The target is a DNA-binding protein from Frankia.

Target sequence: MLRRPGAPSYELLIDEAAVRRPSAPPPVMREQLAHLAARADEENVTVRVLPIEAVVRDYQTLPGALSLYTYPDPGDPVVAAIESITTDVIVTDSAQVARYAERYDLLAEVALSPGDSVEFISQAATKLPDR

Starting binder: MSSEEFIDKVLEFAREFAKKYPEYEDLILEIGRHHAERRLFPELFGSSPALVKIDTNHPASELAEIIEEFNKEMEKFLEEIEKENQ

Structure prediction before any mutation:
């Protein structure tokens, strides 16, 4: 039975520094963290935090956040990456797509669990100054 | 306009675009949301690429073309919103 693709699984891998650094005034940071927590509560969304002390194999780095969209259907997946500062560039080269997928897997090995990640985000929000 | 209003406008645009590719509406909506999130919350959503694992019954090149088309139209839409809001 052929099935139309439904909503993809969305996985977001965020560096701890992005969550904790006061890069905006507290009300703005609070809104951002609340939005992130709300997204993490959605059925198709998983948010994981990469802790600052994590040692990633081959010292791979995360340049901010890394998003992964996957379909849950059991067919053999073909991974396509959308690379862009504004999501304007599509990476279709199979070697480059494989490199992004491999980087994601390496980082995910040492990321906090989804539950621990949500708790980390929640605690970061409560520690923001009122002003 | 509020962050929620901005996201809603972006998703409305994404839904209209998705009428051309109804089997990918949910994906187009998620990519649209990502566009909005990167604009509103750049500290959290940075410039990291999004990876899509695709069902083998649909060629990756065709999906890449659809996403590229959507991204171009979304950029134009976002530029128009920026001009209207000064």
């Amino acid at each position: 039975m052929l099935r139309r693709p439904g909503a993809p699984s969305y996985e977001l891998l965020i560096d701890e520094a992005a969550v904790r650094r006061p890069s905006a005034p507290p009300p703005v940071m609070r809104e951002q963290l609340a939005h992130l927590a709300a997204r993490a509560d959605e059925e198709n969304v998983t948010v994981r935090v990469l802790p600052i002390e994590a040692v990633v194999r081959d010292y791979q780095t995360l340049p901010g956040a890394l998003s992964l969209y996957t379909y849950p259907d059991p067919g053999d997946p073909v991974v396509a990456a959308i690379e862009s500062i504004t999501t304007d560039v599509i990476v279709t080269d199979s070697a480059q797509v494989a490199r992004y997928a491999e980087r994601y897997d390496l980082l995910a090995e040492v990321a906090l669990s989804p539950g621990d990640s949500v708790e980390f985000i929640s605690q970061a929000a409560t520690k923001l100054p009122d002003r | 306009m509020s962050s929620e209003e901005f996201i809603d406008k972006v998703l409305e645009f994404a839904r209209e675009f998705a009428k051309k590719y109804p089997e990918y509406e949910d994906l187009i909506l998620e990519i649209g949301r990502h566009h909005a999130e990167r604009r509103l919350f750049p500290e959290l959503f940075g410039s990291s690429p999004a990876l899509v694992k695709i069902d083998t019954n649909h060629p990756a090149s065709e999906l890449a073309e659809i996403i590229e088309e959507f991204n171009k139209e979304m950029e134009k839409f976002l530029e128009e919103i920026e001009k209207e809001n000064q």

All structures and binding effects here were computed, not measured, and could be mistaken.

## Mutant 1

With Glu30Leu and Lys53Ala, the binder's predicted association with the target seemed to hold. Leu30, in the second helix, gave up a salt bridge to target Arg39 and a hydrogen bond to Asn44 but added packing on Tyr69. The pose shifted, and strand residue 53 left target Thr70 for Ala80, Val97 and Tyr100. Gains and losses perhaps cancelled, and the starting design remained the incumbent.

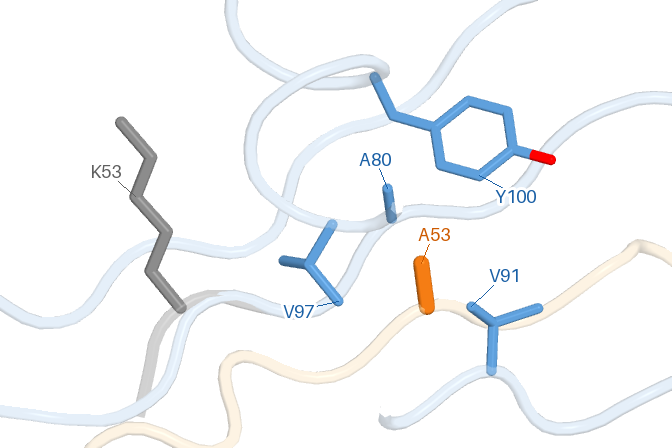
Lys53Ala near target Ala80, Val97 and Tyr100, old binder overlaid on the new pose, with old side chains gray, new ones orange and target residues blue. Each close-up shows one of several predicted models, with close polar atoms joined by dashes; some don't hold up in repeat predictions, and the text doesn't count them.

## Mutant 2

For Asp26Tyr with Glu37Ala, the predicted binding outlook was negative. No reliable pose emerged. In the second helix, Asp26 had rested on target Gly6 and Ala7, while Glu37 had hydrogen-bonded to target His35 and formed a salt bridge with Arg39. Alanine could supply neither bond, though tyrosine's bulk may also have mattered.

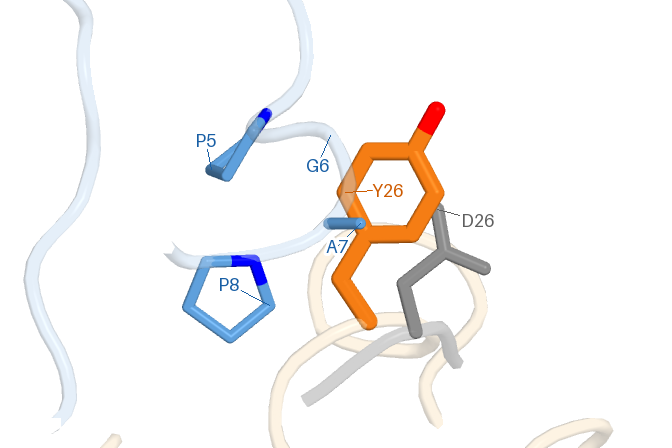
Asp26Tyr overlaid on the incumbent's pose, near target Gly6 and Ala7.

## Mutant 3

The Glu37Tyr, Thr56Asn form was predicted to grip the target less tightly. Its placement was uncertain. Loop residue Thr56 had only grazed the target, so I suspected the loss of Glu37's negative charge beside target Arg39.

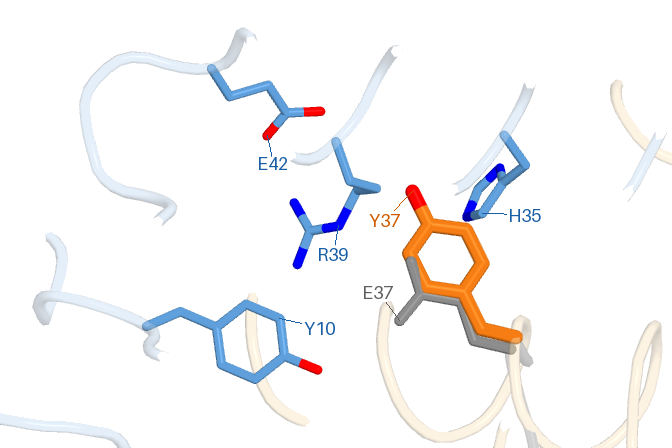
Glu37Tyr overlaid on the incumbent's pose, near target His35 and Arg39.

## Mutant 4

I called Arg38Ile with Glu43Arg a loser for predicted binding. Arg38, in the second helix, had hydrogen-bonded to the backbone of target Ser84, and Glu43, in the third, to target Gln32. Isoleucine had no polar side chain to offer and arginine reversed a charge, but without a dependable pose neither could be singled out.

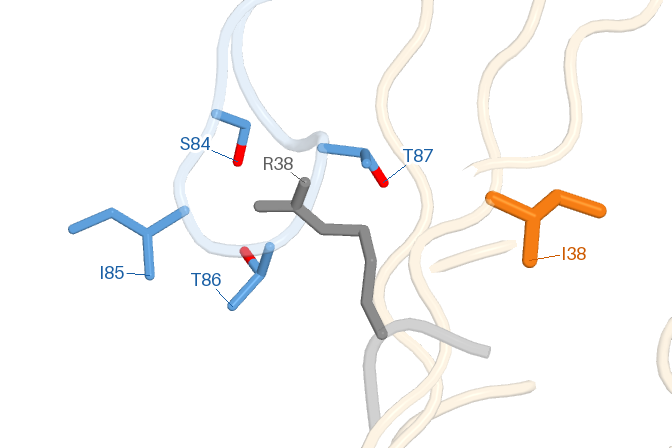
Arg38Ile overlaid on the incumbent's pose, near target Ser84.

## Mutant 5

Carrying Asp26Leu and Leu63Gln, the binder outperformed the incumbent in predicted binding, and took its place. Leu26 still lay on target Gly6 and Ala7, a nonpolar patch that plausibly suited it better than a charge. Gln63, in the fourth helix, now touched target Tyr71. The pose also shifted, with binder residues 38 and 43 losing their hydrogen bonds to the target, so credit was hard to assign.

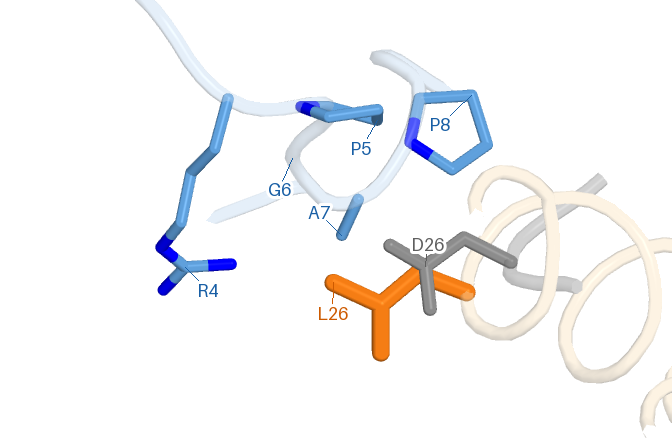
Asp26Leu beside target Gly6, Ala7 and Pro8.

## Mutant 6

With Glu23Asp and Lys53Leu, predicted association deteriorated sharply. No convincing pose remained. Loop residue Glu23 had lacked a steady target contact, and Lys53 in this incumbent had paired with target Ser9 through the backbone, as leucine also could. The contacts did not explain the drop.

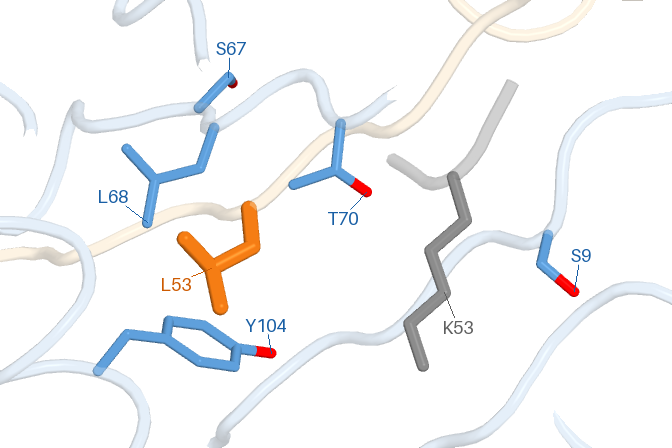
Lys53Leu overlaid on the incumbent's pose, near target Ser9 and Thr70.

## Mutant 7

For Phe45Arg with Lys53Leu, the computed binding outlook was strongly negative. Phe45, in the third helix, had nestled against target Leu12, His35 and Leu36, a largely hydrophobic site where a charge would probably be costly. However, the mutant could not be placed reliably, and it shared Lys53Leu with the previous one.

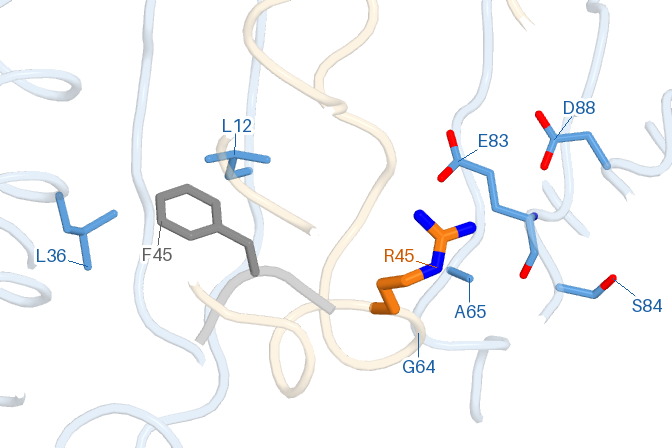
Phe45Arg overlaid on the incumbent's pose, near target Leu12 and Leu36.

## Mutant 8

The Leu51Ala, Ile54Val form gripped the target less tightly in the prediction. Both strand residues kept their backbone bonds, to target Glu11 and Thr70 respectively. Ala51 still touched target Leu68 and Tyr104, while Val54 stayed on Tyr71 and exchanged Tyr69 for Pro8. The smaller side chains probably filled these surfaces less well.

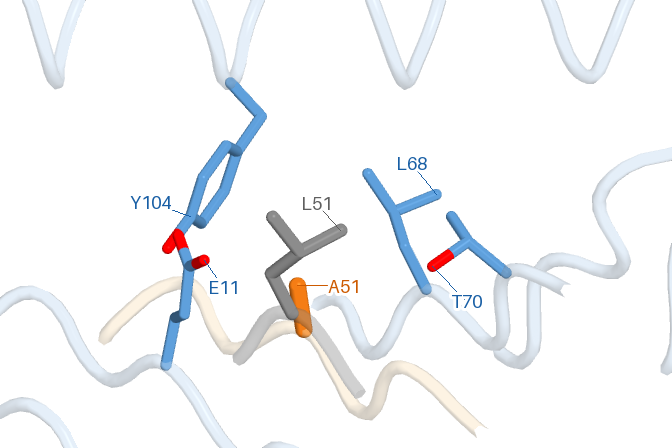
Leu51Ala beside target Glu11, Leu68 and Tyr104.

## Mutant 9

I judged Glu37Ile with Pro49Val a heavy loser for predicted binding. No trustworthy pose was found. Isoleucine removed the charge facing target Arg39. Pro49, just before the strand, had bonded to the backbone of target Leu13 and leaned on Leu62 and Tyr104, and its rigid ring may have held that turn in shape.

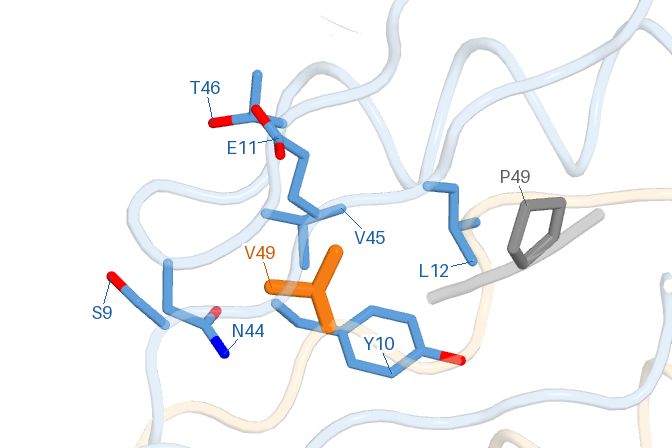
Pro49Val overlaid on the incumbent's pose, near target Tyr10, Glu11 and Leu12.

## Mutant 10

Carrying Leu27Glu and Leu51Glu, the binder fell far short of the incumbent in predicted binding. Its position was unresolved. Leu27, in the second helix, had covered target Pro8, and Leu51 had covered target Leu68 and Tyr104. Both replacements put charge where nonpolar packing had been, a likely penalty.

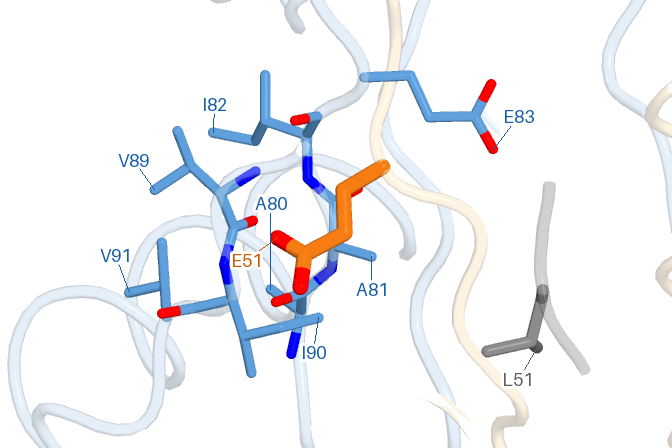
Leu51Glu overlaid on the incumbent's pose, with target Ala81, Ile82 and Val89.

## Mutant 11

With Phe41His and Val52Leu, modelled association weakened greatly. The pose became doubtful. Loop residue Phe41 had lain across target Gln32 and His35. Val52 had paired with the backbone of target Leu68 and Thr70 while fitting among Pro8, Tyr10 and Tyr69. Histidine's polarity or leucine's extra length could have spoiled the fit.

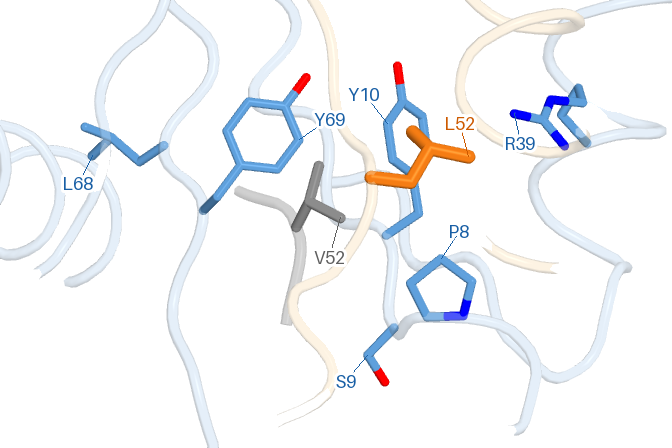
Val52Leu overlaid on the incumbent's pose, near target Pro8, Tyr10 and Tyr69.

## Mutant 12

For Glu23Arg with Leu26Val, the predicted binding outlook was very poor. No pose was well supported. Valine, shorter and less comfortable in helices, may have covered target Gly6 and Ala7 less well. Arg23 also brought positive charge toward the target's arginine-bearing N-terminus, although Glu23 had made no stable contact.

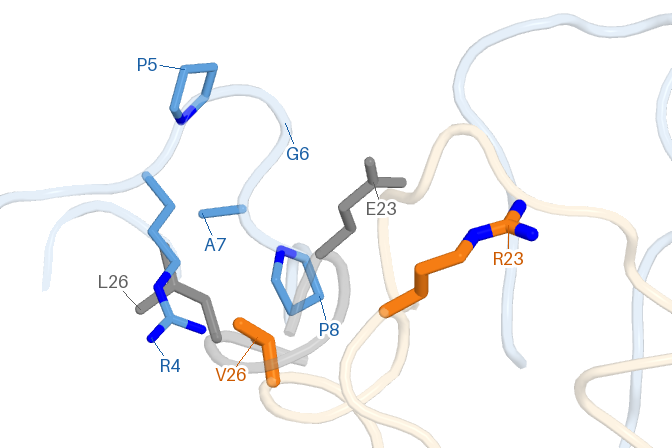
Leu26Val and Glu23Arg near target Arg4, Pro5, Gly6 and Ala7.

## Mutant 13

The Glu23Lys, Phe41Glu form was expected to hold the target far less tightly. It had no credible placement. Glutamate removed the ring lying on target Gln32 and His35 and risked repulsion from nearby Glu31. Still, even conservative aspartate at binder position 23 had accompanied a large drop, so Lys23 could not be cleared.

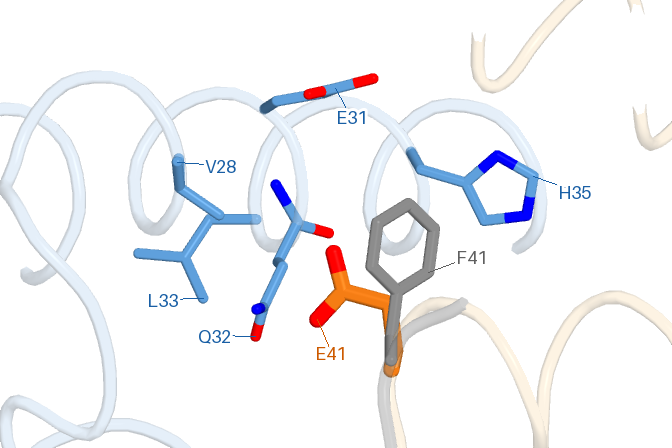
Phe41Glu overlaid on the incumbent's pose, near target Glu31, Gln32 and His35.

## Mutant 14

I rated Glu37Arg with Ala50Gly a major loser for predicted binding. The pose was again uncertain. Arg37 presumably turned attraction to target Arg39 into repulsion. Ala50 had touched target Tyr10 and paired with the backbone of Leu66 and Leu68, and flexible glycine may have loosened that strand.

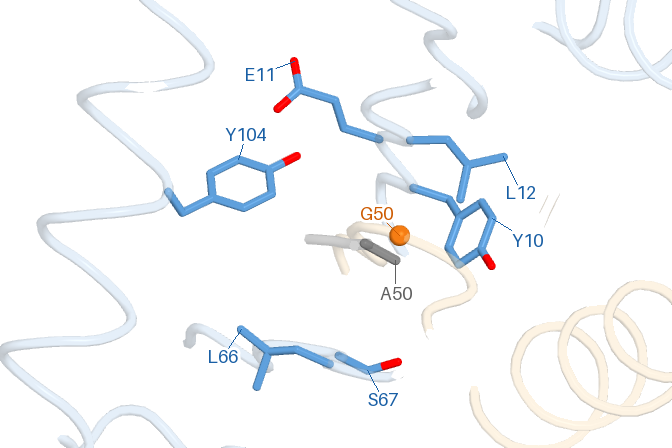
Ala50Gly overlaid on the incumbent's pose, near target Tyr10 and Leu66.

## Mutant 15

Carrying Ile7Tyr and His58Leu, the binder beat the incumbent in predicted binding and succeeded it. In the first helix, Ile7 had only brushed target His35, whereas tyrosine's longer aromatic side chain packed against it. Loop position 58 had no steady contact either way, and binder Glu43 regained its bond to target Gln32. Tyr7 looked the likelier contributor, but was never tested alone.

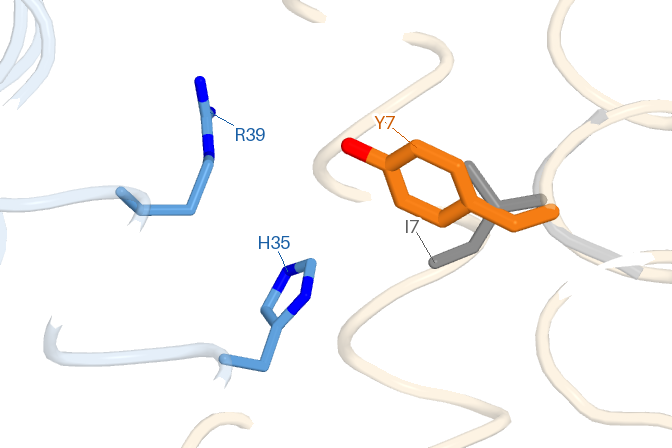
Ile7Tyr beside target His35 and Arg39.

## Mutant 16

With Arg33Lys and Gln63Leu, predicted association improved greatly, making this the incumbent. Lys33, in the second helix, still sat near the like charge of target Arg39 but added a salt bridge to Glu42. The restored Leu63 kept the contact with target Tyr71, probably a better match for a hydrophobic side chain. Binder Leu27, Ser48 and Leu58 also gained contacts with target Tyr69, Leu13 and Tyr71 respectively, while Glu43 lost Gln32, so the benefit may have been distributed.

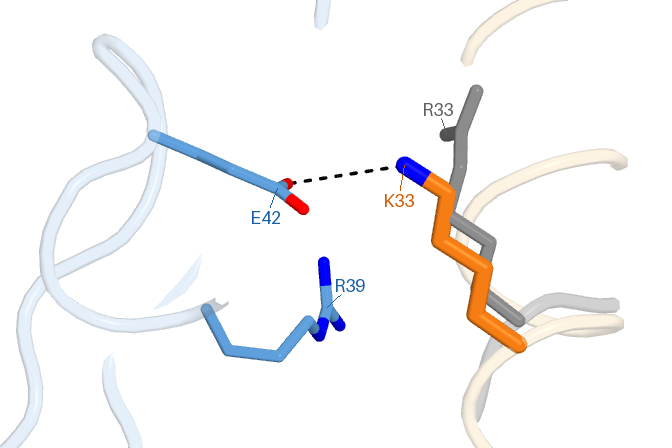
Arg33Lys beside target Arg39 and Glu42.

## What the target favored

The best design overall was mutant 16, which retained Ile7Tyr, Asp26Leu, Arg33Lys and His58Leu. It had a confidently modelled interface and far better predicted binding than the start.

Final binder: MSSEEFYDKVLEFAREFAKKYPEYELLILEIGKHHAERRLFPELFGSSPALVKIDTNLPASELAEIIEEFNKEMEKFLEEIEKENQ

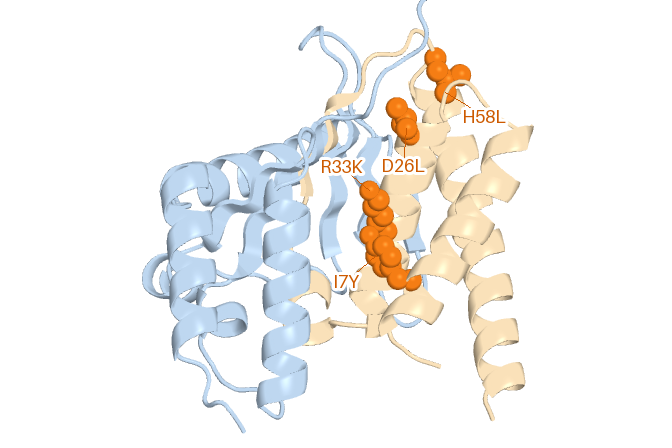
The final complex, with the target pale blue, the binder pale orange and side chains differing from the start as orange spheres.

Because replacements came in pairs, single-position preferences remained inferences. The predictions favored binder residues 49–54 pairing through their backbone with target strands around Ser9–Leu13 and Leu66–Thr70, with Pro49, Ala50, Leu51, Val52, Lys53 and Ile54 left intact.

Around that strand, they favored leucines at binder positions 26 and 27 against target Gly6–Pro8, and at 63 against Tyr71. Aromatic rings at binder positions 7, 41 and 45 suited the surface around target His35. Among charged residues, they favored binder Glu37 facing target Arg39, and binder Lys33 reaching target Glu42.

The changes to avoid, on these predictions, were adding charge at binder positions 27, 41, 45 or 51, shrinking strand residues 50, 51 or 54, and replacing Glu37 or Glu23, although the contacts never explained the latter's apparent importance.